Fitting an antibody to phosphoribosylpyrophosphate synthetase

How can one antibody cover greasy side chains while also satisfying the charged and polar groups beside them? This site on phosphoribosylpyrophosphate synthetase from Mucilaginibacter poses that problem: a largely hydrophobic helical surface adjoins loops that mix phenylalanine with arginine and asparagine.

Target: MNNYSNKEEAIIDLQKKGYEFDYVLKSENLLCVQNRELLNPDDFEIVETHLFEREAVNDRGCVIYAIASMHNGLKGILMIAFNTFTNGLSIHLWSKLSAALICQPT

Starting antibody Fv: VH: EVKLHQSGAELVNPGASVKISCKAPGYNLLLPYMEWVKQRPGHGLEWIGEINFIFGSTNYNEKFKDKATFTADTSSNTAYMQLSSLTSDDSAVYYCAKESFAYWGQGTTVTVSS VL: DIELTQSPSSMYASLGERVTITCKASQDIDDELNWFQQKPGKSPKTLIYHADNLMDGVPSRFSGSGSGQDYSLIISSLEFEDMGIYYCLQYYSTPYTFGGGTKLELK

The two are predicted to dock like this:
Amino acid sequence: MNNYSNKEEAIIDLQKKGYEFDYVLKSENLLCVQNRELLNPDDFEIVETHLFEREAVNDRGCVIYAIASMHNGLKGILMIAFNTFTNGLSIHLWSKLSAALICQPT
Amino acid sequence: EVKLHQSGAELVNPGASVKISCKAPGYNLLLPYMEWVKQRPGHGLEWIGEINFIFGSTNYNEKFKDKATFTADTSSNTAYMQLSSLTSDDSAVYYCAKESFAYWGQGTTVTVSS
Amino acid sequence: DIELTQSPSSMYASLGERVTITCKASQDIDDELNWFQQKPGKSPKTLIYHADNLMDGVPSRFSGSGSGQDYSLIISSLEFEDMGIYYCLQYYSTPYTFGGGTKLELK
Repeated sequence: MNNYSNKEEAIIDLQKKGYEFDYVLKSENLLCVQNRELLNPDDFEIVETHLFEREAVNDRGCVIYAIASMHNGLKGILMIAFNTFTNGLSIHLWSKLSAALICQPT
Repeated sequence: EVKLHQSGAELVNPGASVKISCKAPGYNLLLPYMEWVKQRPGHGLEWIGEINFIFGSTNYNEKFKDKATFTADTSSNTAYMQLSSLTSDDSAVYYCAKESFAYWGQGTTVTVSS
Repeated sequence: DIELTQSPSSMYASLGERVTITCKASQDIDDELNWFQQKPGKSPKTLIYHADNLMDGVPSRFSGSGSGQDYSLIISSLEFEDMGIYYCLQYYSTPYTFGGGTKLELK
């Protein structure tokens, strides 16, 4: 479990810690929404991982990652909803994101 | 591609219980829901419910909440569905599915003898 | 519960013909709809996820369209191997529900 009551609390706190950018998942990499930079799986570090359970019937829950670029130190947030599909995503990218869950403190 | 492997066919007596397994690949843990579906001729497909591998939480279709019980073993990436108090209406093919039904198991036929 | 109404319930079509199967939801389901094929004695095989995304390995003659309450599965040029039953399903709101199916047979 994470230390936040809800995902909104986590997003606000991460933004206060300097995670000001937004990442979205693409087939082989992450895309920074604001500056359109692409991060390959080897170009970023997962600094924090936060899990949120379903809160409503049509809310499937999510994971929030705090991401740091190894290239330029850019810090941002990646949110993956649990209704996401792996079809078309690289195994390298997906495996890196999944591996961060194994070390999740309770 | 997510490959789901289900346990084999079951022939069981009325009133008994049966436990069906469904094994998922380990790298699919991030998307934690396993769905369970019943298919009978003339009755179409019916969602039984789901279990979350990460949180262990369950959500049952009201129709099946007194029939089905879900468990999961995260160390083996295996989900289980137990069906209790079997009757002829429980004779069906049962499927597991993952990633919002994008991937399906091969099915497990349960036959309740007369 | 969200009802999915498929049309037609069955049909005959010729090789090379364009086939359209529809699925109407009883409410807006925000594109959270899949299409799958089931051949006799086989497990379901998903063709389209999230209304219009083709699963890897599914021939490009299959496509999905629609939004809100109205969705369609399209086979641009029917092939012999496309025989079977086609279903829609929604994963927008529990209980998740399935269409009644469309049996597709070749002339």

All structures and binding outcomes here are computed, and none comes from an assay. Numbering is sequential along each chain. Antibody residues are marked VH or VL, and unmarked residues belong to the target. Each variant is made from and compared with the parent sequence, the best design so far, and its mutations carry forward only if predicted binding improves.

1. What do VH Tyr33Phe and VH Glu99Arg do? Prediction: Computed binding goes down sharply, and no reliable complex emerges. In the parent sequence, VH Tyr33 hydrogen-bonds to the Arg60 backbone and VH Glu99 to Thr86. Losing a hydroxyl and reversing a charge could each disturb these bonds.

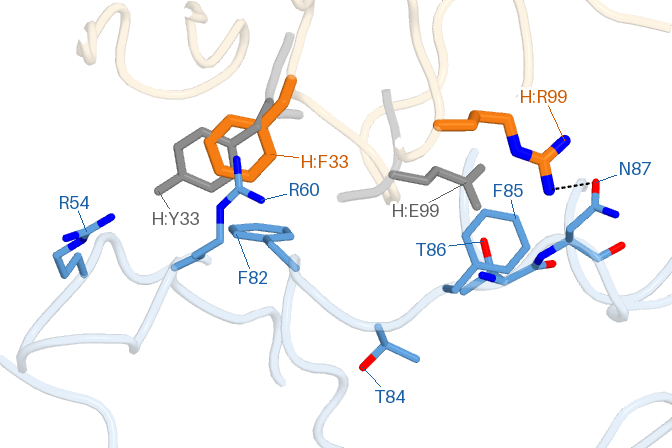
VH Glu99Arg and VH Tyr33Phe, with old side chains gray, new ones orange, and target residues including Arg60 and Thr86 blue. The close-ups each come from a single predicted structure, whose polar contacts are dashed; some don't hold up in repeat predictions, and the text doesn't count them.

2. What about VH Leu30Phe with VH Ser100Lys? Prediction: The pair is expected to hurt badly. VH Leu30 lay against Trp94 and Leu101, while VH Ser100 hydrogen-bonded to Arg60. The variant cannot be placed with confidence, so crowding by the ring and repulsion between lysine and Arg60 are only possibilities.

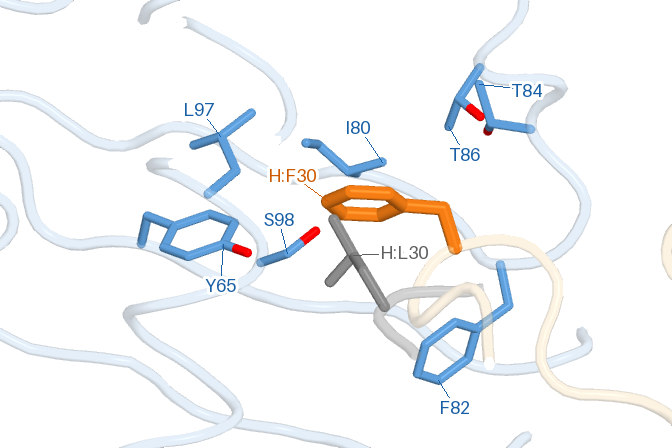
VH Leu30Phe with target Phe82, Leu97 and Ser98.

3. How do VH Leu30Ile, VH Pro32Thr, VL Tyr49Val and VL Tyr91Phe fare? Prediction: They are predicted to improve binding, and all carry forward. VH Ile30 stays on the helix, and VL Phe91 bonds to Arg60 through its backbone. VH Leu31 gains a backbone hydrogen bond with Asn83, perhaps because removing proline frees CDR-H1. The gains apparently outweigh losses that include the VH Glu35 salt bridge to Arg60.

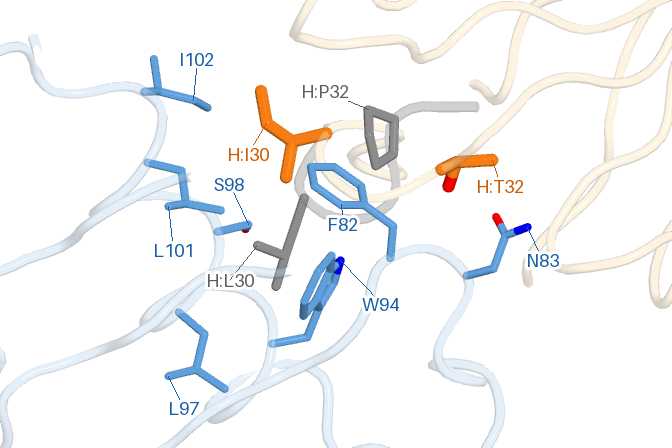
VH Leu30Ile and VH Pro32Thr with target Asn83, Trp94 and Leu101.

4. What follows from VH Glu99Phe and VH Ser100Asn in CDR-H3? Prediction: Computed binding goes down. VH Asn100 preserves a hydrogen bond to Asn83, but VH Phe99 cannot reproduce glutamate's bonds to the side chain and backbone of Thr86, the likelier cost.

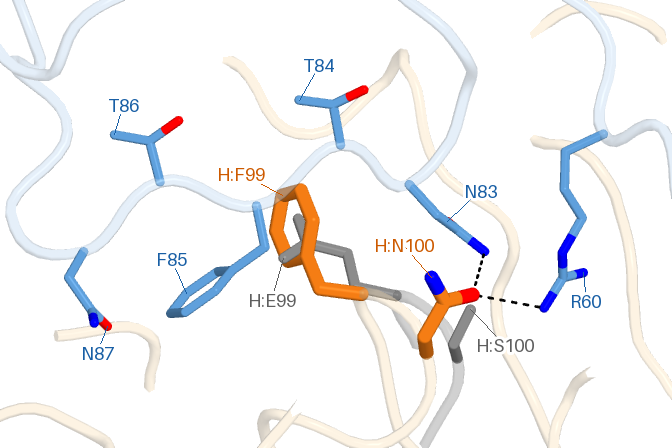
VH Glu99Phe and VH Ser100Asn with target Asn83, Phe85 and Thr86.

5. What happens with VH Tyr27Phe, VH Leu31Lys and VH Ser57Ala? Prediction: They are predicted to impair binding severely, leaving no dependable pose. VH Leu31 sat among Val63, Phe82, Trp94 and Leu101, probably a poor home for a charge. VH Ala57 also lacks the hydroxyl that bonded to Glu53.

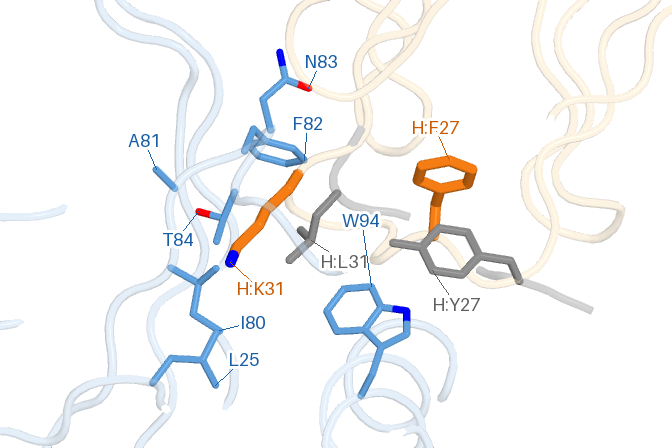
VH Leu31Lys and VH Tyr27Phe overlaid on the parent's pose, with target Phe82 and Trp94.

6. How does CDR-H1 take VH Asn28Leu, VH Thr32Gly and VH Tyr33Ile? Prediction: Computed binding falls steeply, and the pose is uncertain. Of the replaced residues, only VH Tyr33 made substantial contact, spanning Arg54, Arg60, Phe82 and Asn83. Losing its ring is a plausible cause, though glycine may also loosen the loop.

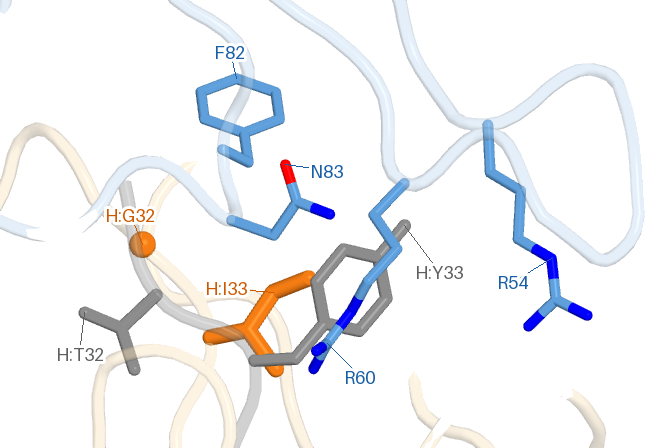
VH Tyr33Ile and VH Thr32Gly with target Arg54, Arg60, Phe82 and Asn83.

7. What comes of VH Asn28Tyr plus VH Phe55Pro? Prediction: These are expected to hurt greatly, with no trustworthy complex to inspect. VH Asn28 only grazed Trp94, whereas VH Phe55 covered Leu51, Phe52, Glu53 and Phe82. Proline might distort CDR-H2, or the new tyrosine might fit poorly.

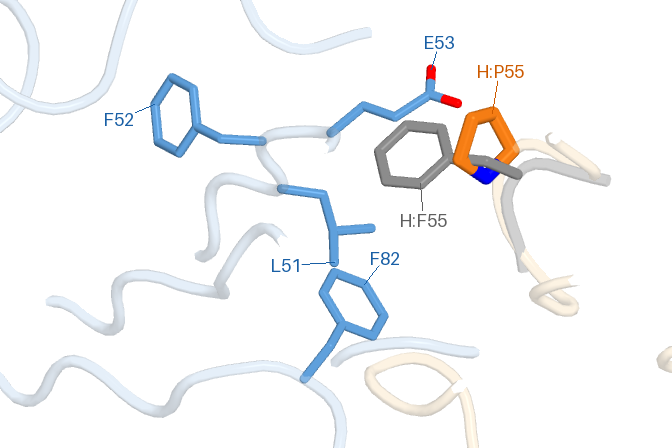
VH Phe55Pro overlaid on the parent's pose, with target Leu51, Phe52, Glu53 and Phe82.

8. What if VH Glu99Gly joins the reversions VH Ile30Leu and VL Val49Tyr? Prediction: The set is predicted to impair binding. Glycine gives up the Thr86 hydrogen bonds, echoing variant 4. VH Leu30 trades Trp94, Ser98 and Leu101 for Ile102, while VL Tyr49 touches Phe85 as valine did.

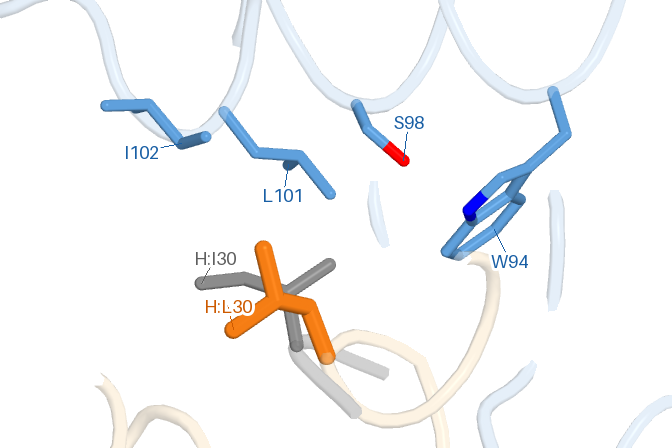
VH Ile30Leu with target Trp94, Ser98, Leu101 and Ile102.

9. And VL Val49Tyr with VH Asn28Gly and VH Phe101Ile? Prediction: Computed binding goes up, making this the parent sequence. The framework residue VL Tyr49 now reaches Asn87 as well as Phe85, and VH Tyr27 settles against Ser95 and Ala99. Neither mutated VH residue holds a lasting target contact, so any benefit from them is presumably indirect.

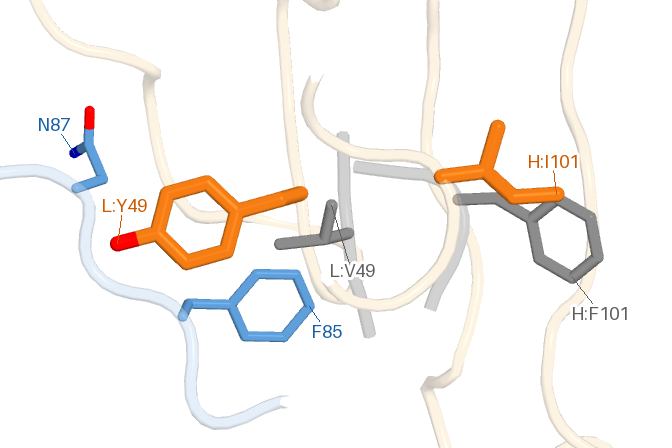
VL Val49Tyr and VH Phe101Ile with target Phe85 and Asn87.

10. What is the effect of VH Asn52Phe and VL Met55Tyr? Prediction: They are expected to hurt considerably. VH Phe52 meets Phe82, but VH Tyr33 loses its hold on Arg60, and VL Tyr55 drops methionine's contact with Asn87. The larger rings may displace useful interactions.

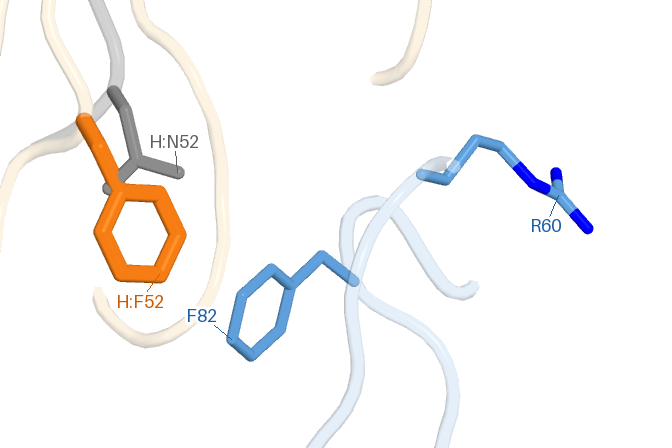
VH Asn52Phe with target Arg60 and Phe82.

11. How about VH Met34Val and VH Phe55Val? Prediction: The pair is expected to help, and both are kept. VH Val55 retains only the Glu53 contact, and VH position 34 has no stable target contact before or after. VH Leu31 gains Leu97 and Ser98, hinting at better seating of CDR-H1, but the mutated residues' own contacts do not explain the gain.

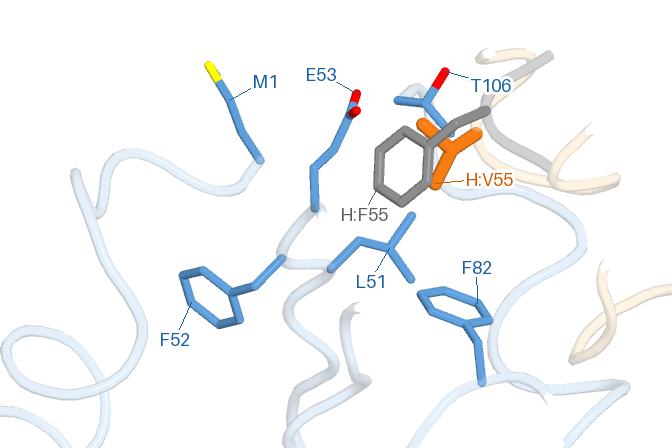
VH Phe55Val with target Leu51, Phe52, Glu53 and Phe82.

12. Where do VH Tyr33Asp, VH Asn59Gly, VH Tyr103His and VL Phe91Tyr lead? Prediction: Computed binding drops. VH Asp33 bonds to Asn83 but abandons Arg60 and Phe82, and packing by VL Tyr91 against Arg60 apparently does not compensate. The other replaced residues made only glancing contact.

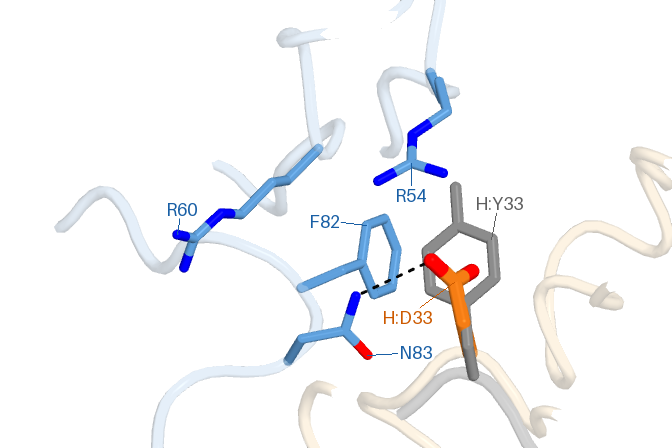
VH Tyr33Asp with target Arg60, Phe82 and Asn83.

13. What do VH Leu31Phe, VH Asn59His and VL Tyr49Asn bring? Prediction: They are predicted to impair binding. VH Phe31 reaches Val63, Tyr65 and Ile80 but leaves Phe82. VL Asn49 misses Asn87, while VH Ser100 and VL His50 lose Phe85. Wider hydrophobic contact may not offset a looser grip on this target loop.

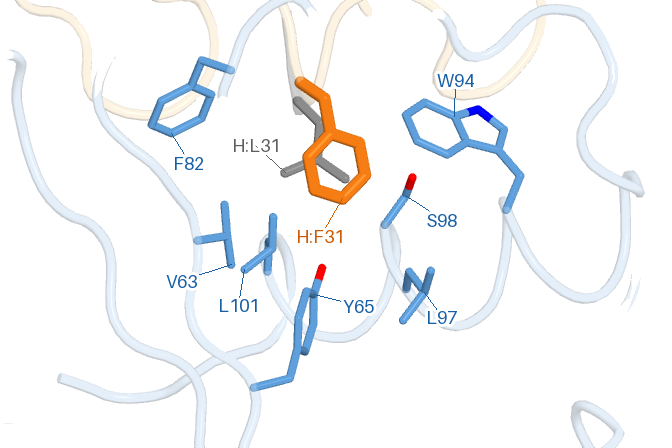
VH Leu31Phe with target Val63, Tyr65, Phe82 and Trp94.

14. How does the site receive VH Tyr27Arg and VL Tyr49Arg? Prediction: Computed binding goes far down. VH Arg27 adds hydrogen bonds to Ser95 and Ser98, yet VH Ile30 and VH Leu31 lose some helix contacts. VL Arg49 merely brushes Phe85 and loses Asn87. Flat rings may suit these surfaces better than flexible, charged chains.

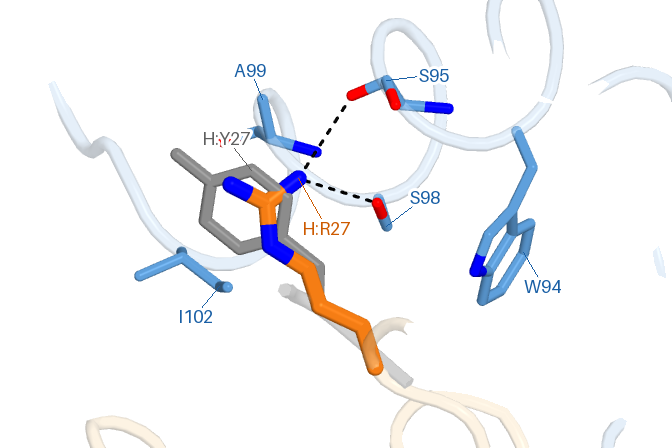
VH Tyr27Arg with target Ser95, Ser98, Ala99 and Ile102.

15. What results from VH Ser100His, VL Tyr49Asn and VL Phe91Ile? Prediction: The combination is expected to hurt. VH His100 still bonds to Asn83, but packing against Phe85 fades at every mutated position. Arg60 also loses its hydrogen bond with VL position 91 and its salt bridge with VL Glu32, so the cost may be shared.

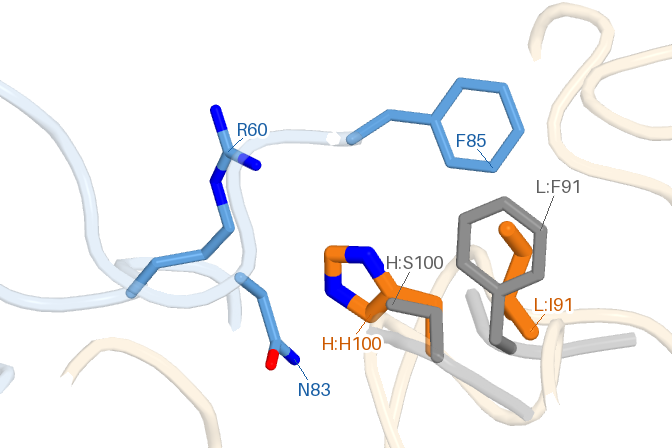
VH Ser100His and VL Phe91Ile with target Arg60, Asn83 and Phe85.

16. What about VH Tyr27Met, VH Leu31Gln, VH Tyr33Leu and VL Tyr49Gln? Prediction: They are predicted to impair binding heavily, and no convincing pose forms. The mutations remove rings that lay against the helix, Arg60 and Phe85, and put a polar amide where leucine met hydrophobic neighbours. Any of these could contribute.

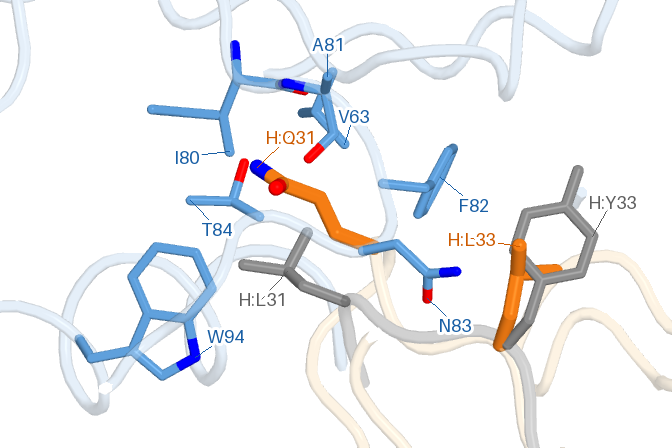
VH Leu31Gln and VH Tyr33Leu overlaid on the parent's pose, with target Val63, Phe82 and Trp94.

17. How do VH Tyr27Ser, VH Thr32Tyr, VH Glu99Thr and VL Met55Lys perform? Prediction: Computed binding declines. VH Tyr32 gains a hydrogen bond to Trp94, but VH Ser27 scarcely reaches the helix, VH Thr99 loses Thr86, and VL Lys55 leaves Asn87. Serine and threonine may simply be too short here.

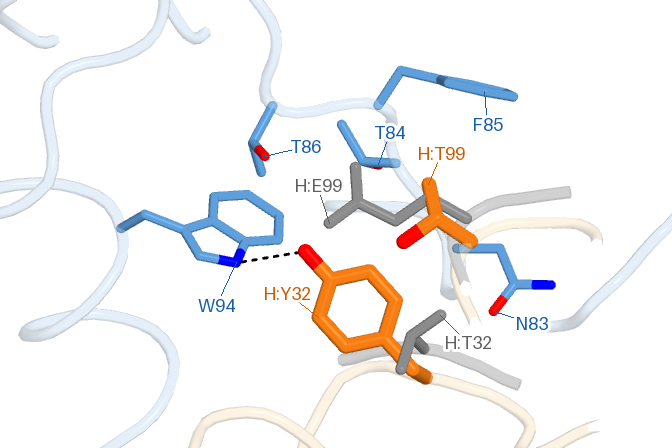
VH Glu99Thr and VH Thr32Tyr with target Asn83, Thr86 and Trp94.

18. What happens with VH Glu99Phe, VL Asp56Gln and VL Phe91Asp? Prediction: They are expected to hurt severely. Hydrogen bonds vanish from VH position 99 to Thr86, from VL position 56 to Asn87 and Gly88, and from VL position 91 to Arg60. VL Asp91 also leaves Phe85. Losing so much of the loop interface together probably explains the large drop.

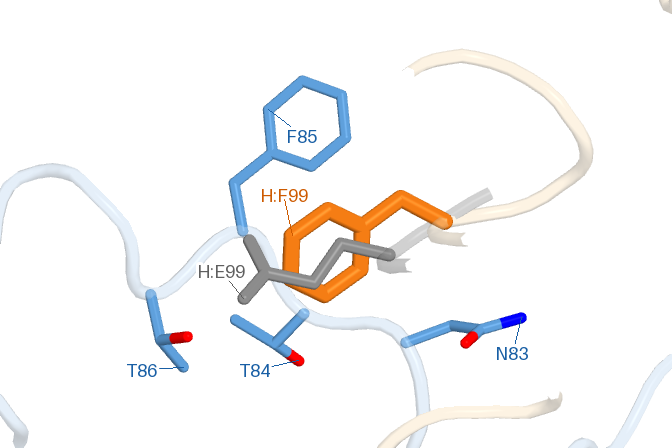
VH Glu99Phe with target Asn83, Thr84, Phe85 and Thr86.

The best design overall is variant 11, with predicted binding far better than the start and a confidently modelled interface. It carries VH Asn28Gly, VH Leu30Ile, VH Pro32Thr, VH Met34Val, VH Phe55Val, VH Phe101Ile and VL Tyr91Phe.

Final sequence: VH: EVKLHQSGAELVNPGASVKISCKAPGYGLILTYVEWVKQRPGHGLEWIGEINFIVGSTNYNEKFKDKATFTADTSSNTAYMQLSSLTSDDSAVYYCAKESIAYWGQGTTVTVSS VL: DIELTQSPSSMYASLGERVTITCKASQDIDDELNWFQQKPGKSPKTLIYHADNLMDGVPSRFSGSGSGQDYSLIISSLEFEDMGIYYCLQFYSTPYTFGGGTKLELK

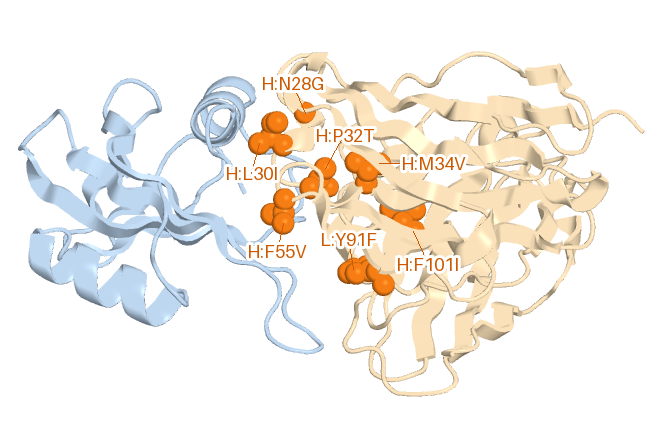
The final complex, with the target pale blue, the antibody pale orange, and side chains that differ from the start as orange spheres.

What does this target want from a binder? Mutations always came in groups, so preferences at single positions are inferences. Along the helix, the predictions favor a largely hydrophobic CDR-H1: aromatic VH Tyr27 and aliphatic VH Ile30 and VH Leu31. Beside them, VH Thr32 hydrogen-bonds to Asn83, and the ring of VH Tyr33 spans Arg60 and Phe82.

At the target loops, they favor surrounding Phe85 with aromatic VL Tyr49 and VL Phe91 and small VH Ser100. Acidic residues supply the polar partners: VH Glu99 for Thr86, VL Asp56 for Asn87 and Gly88, VH Glu50 for Arg54, and VL Glu32 for Arg60.

The predictions disfavor combinations that make VH Leu31 polar, replace VH Tyr33 or VH Glu99, enlarge VH Ser100, or add lysine or arginine to the interface. Extra bulk is no dependable gain when it comes with the loss of existing contacts.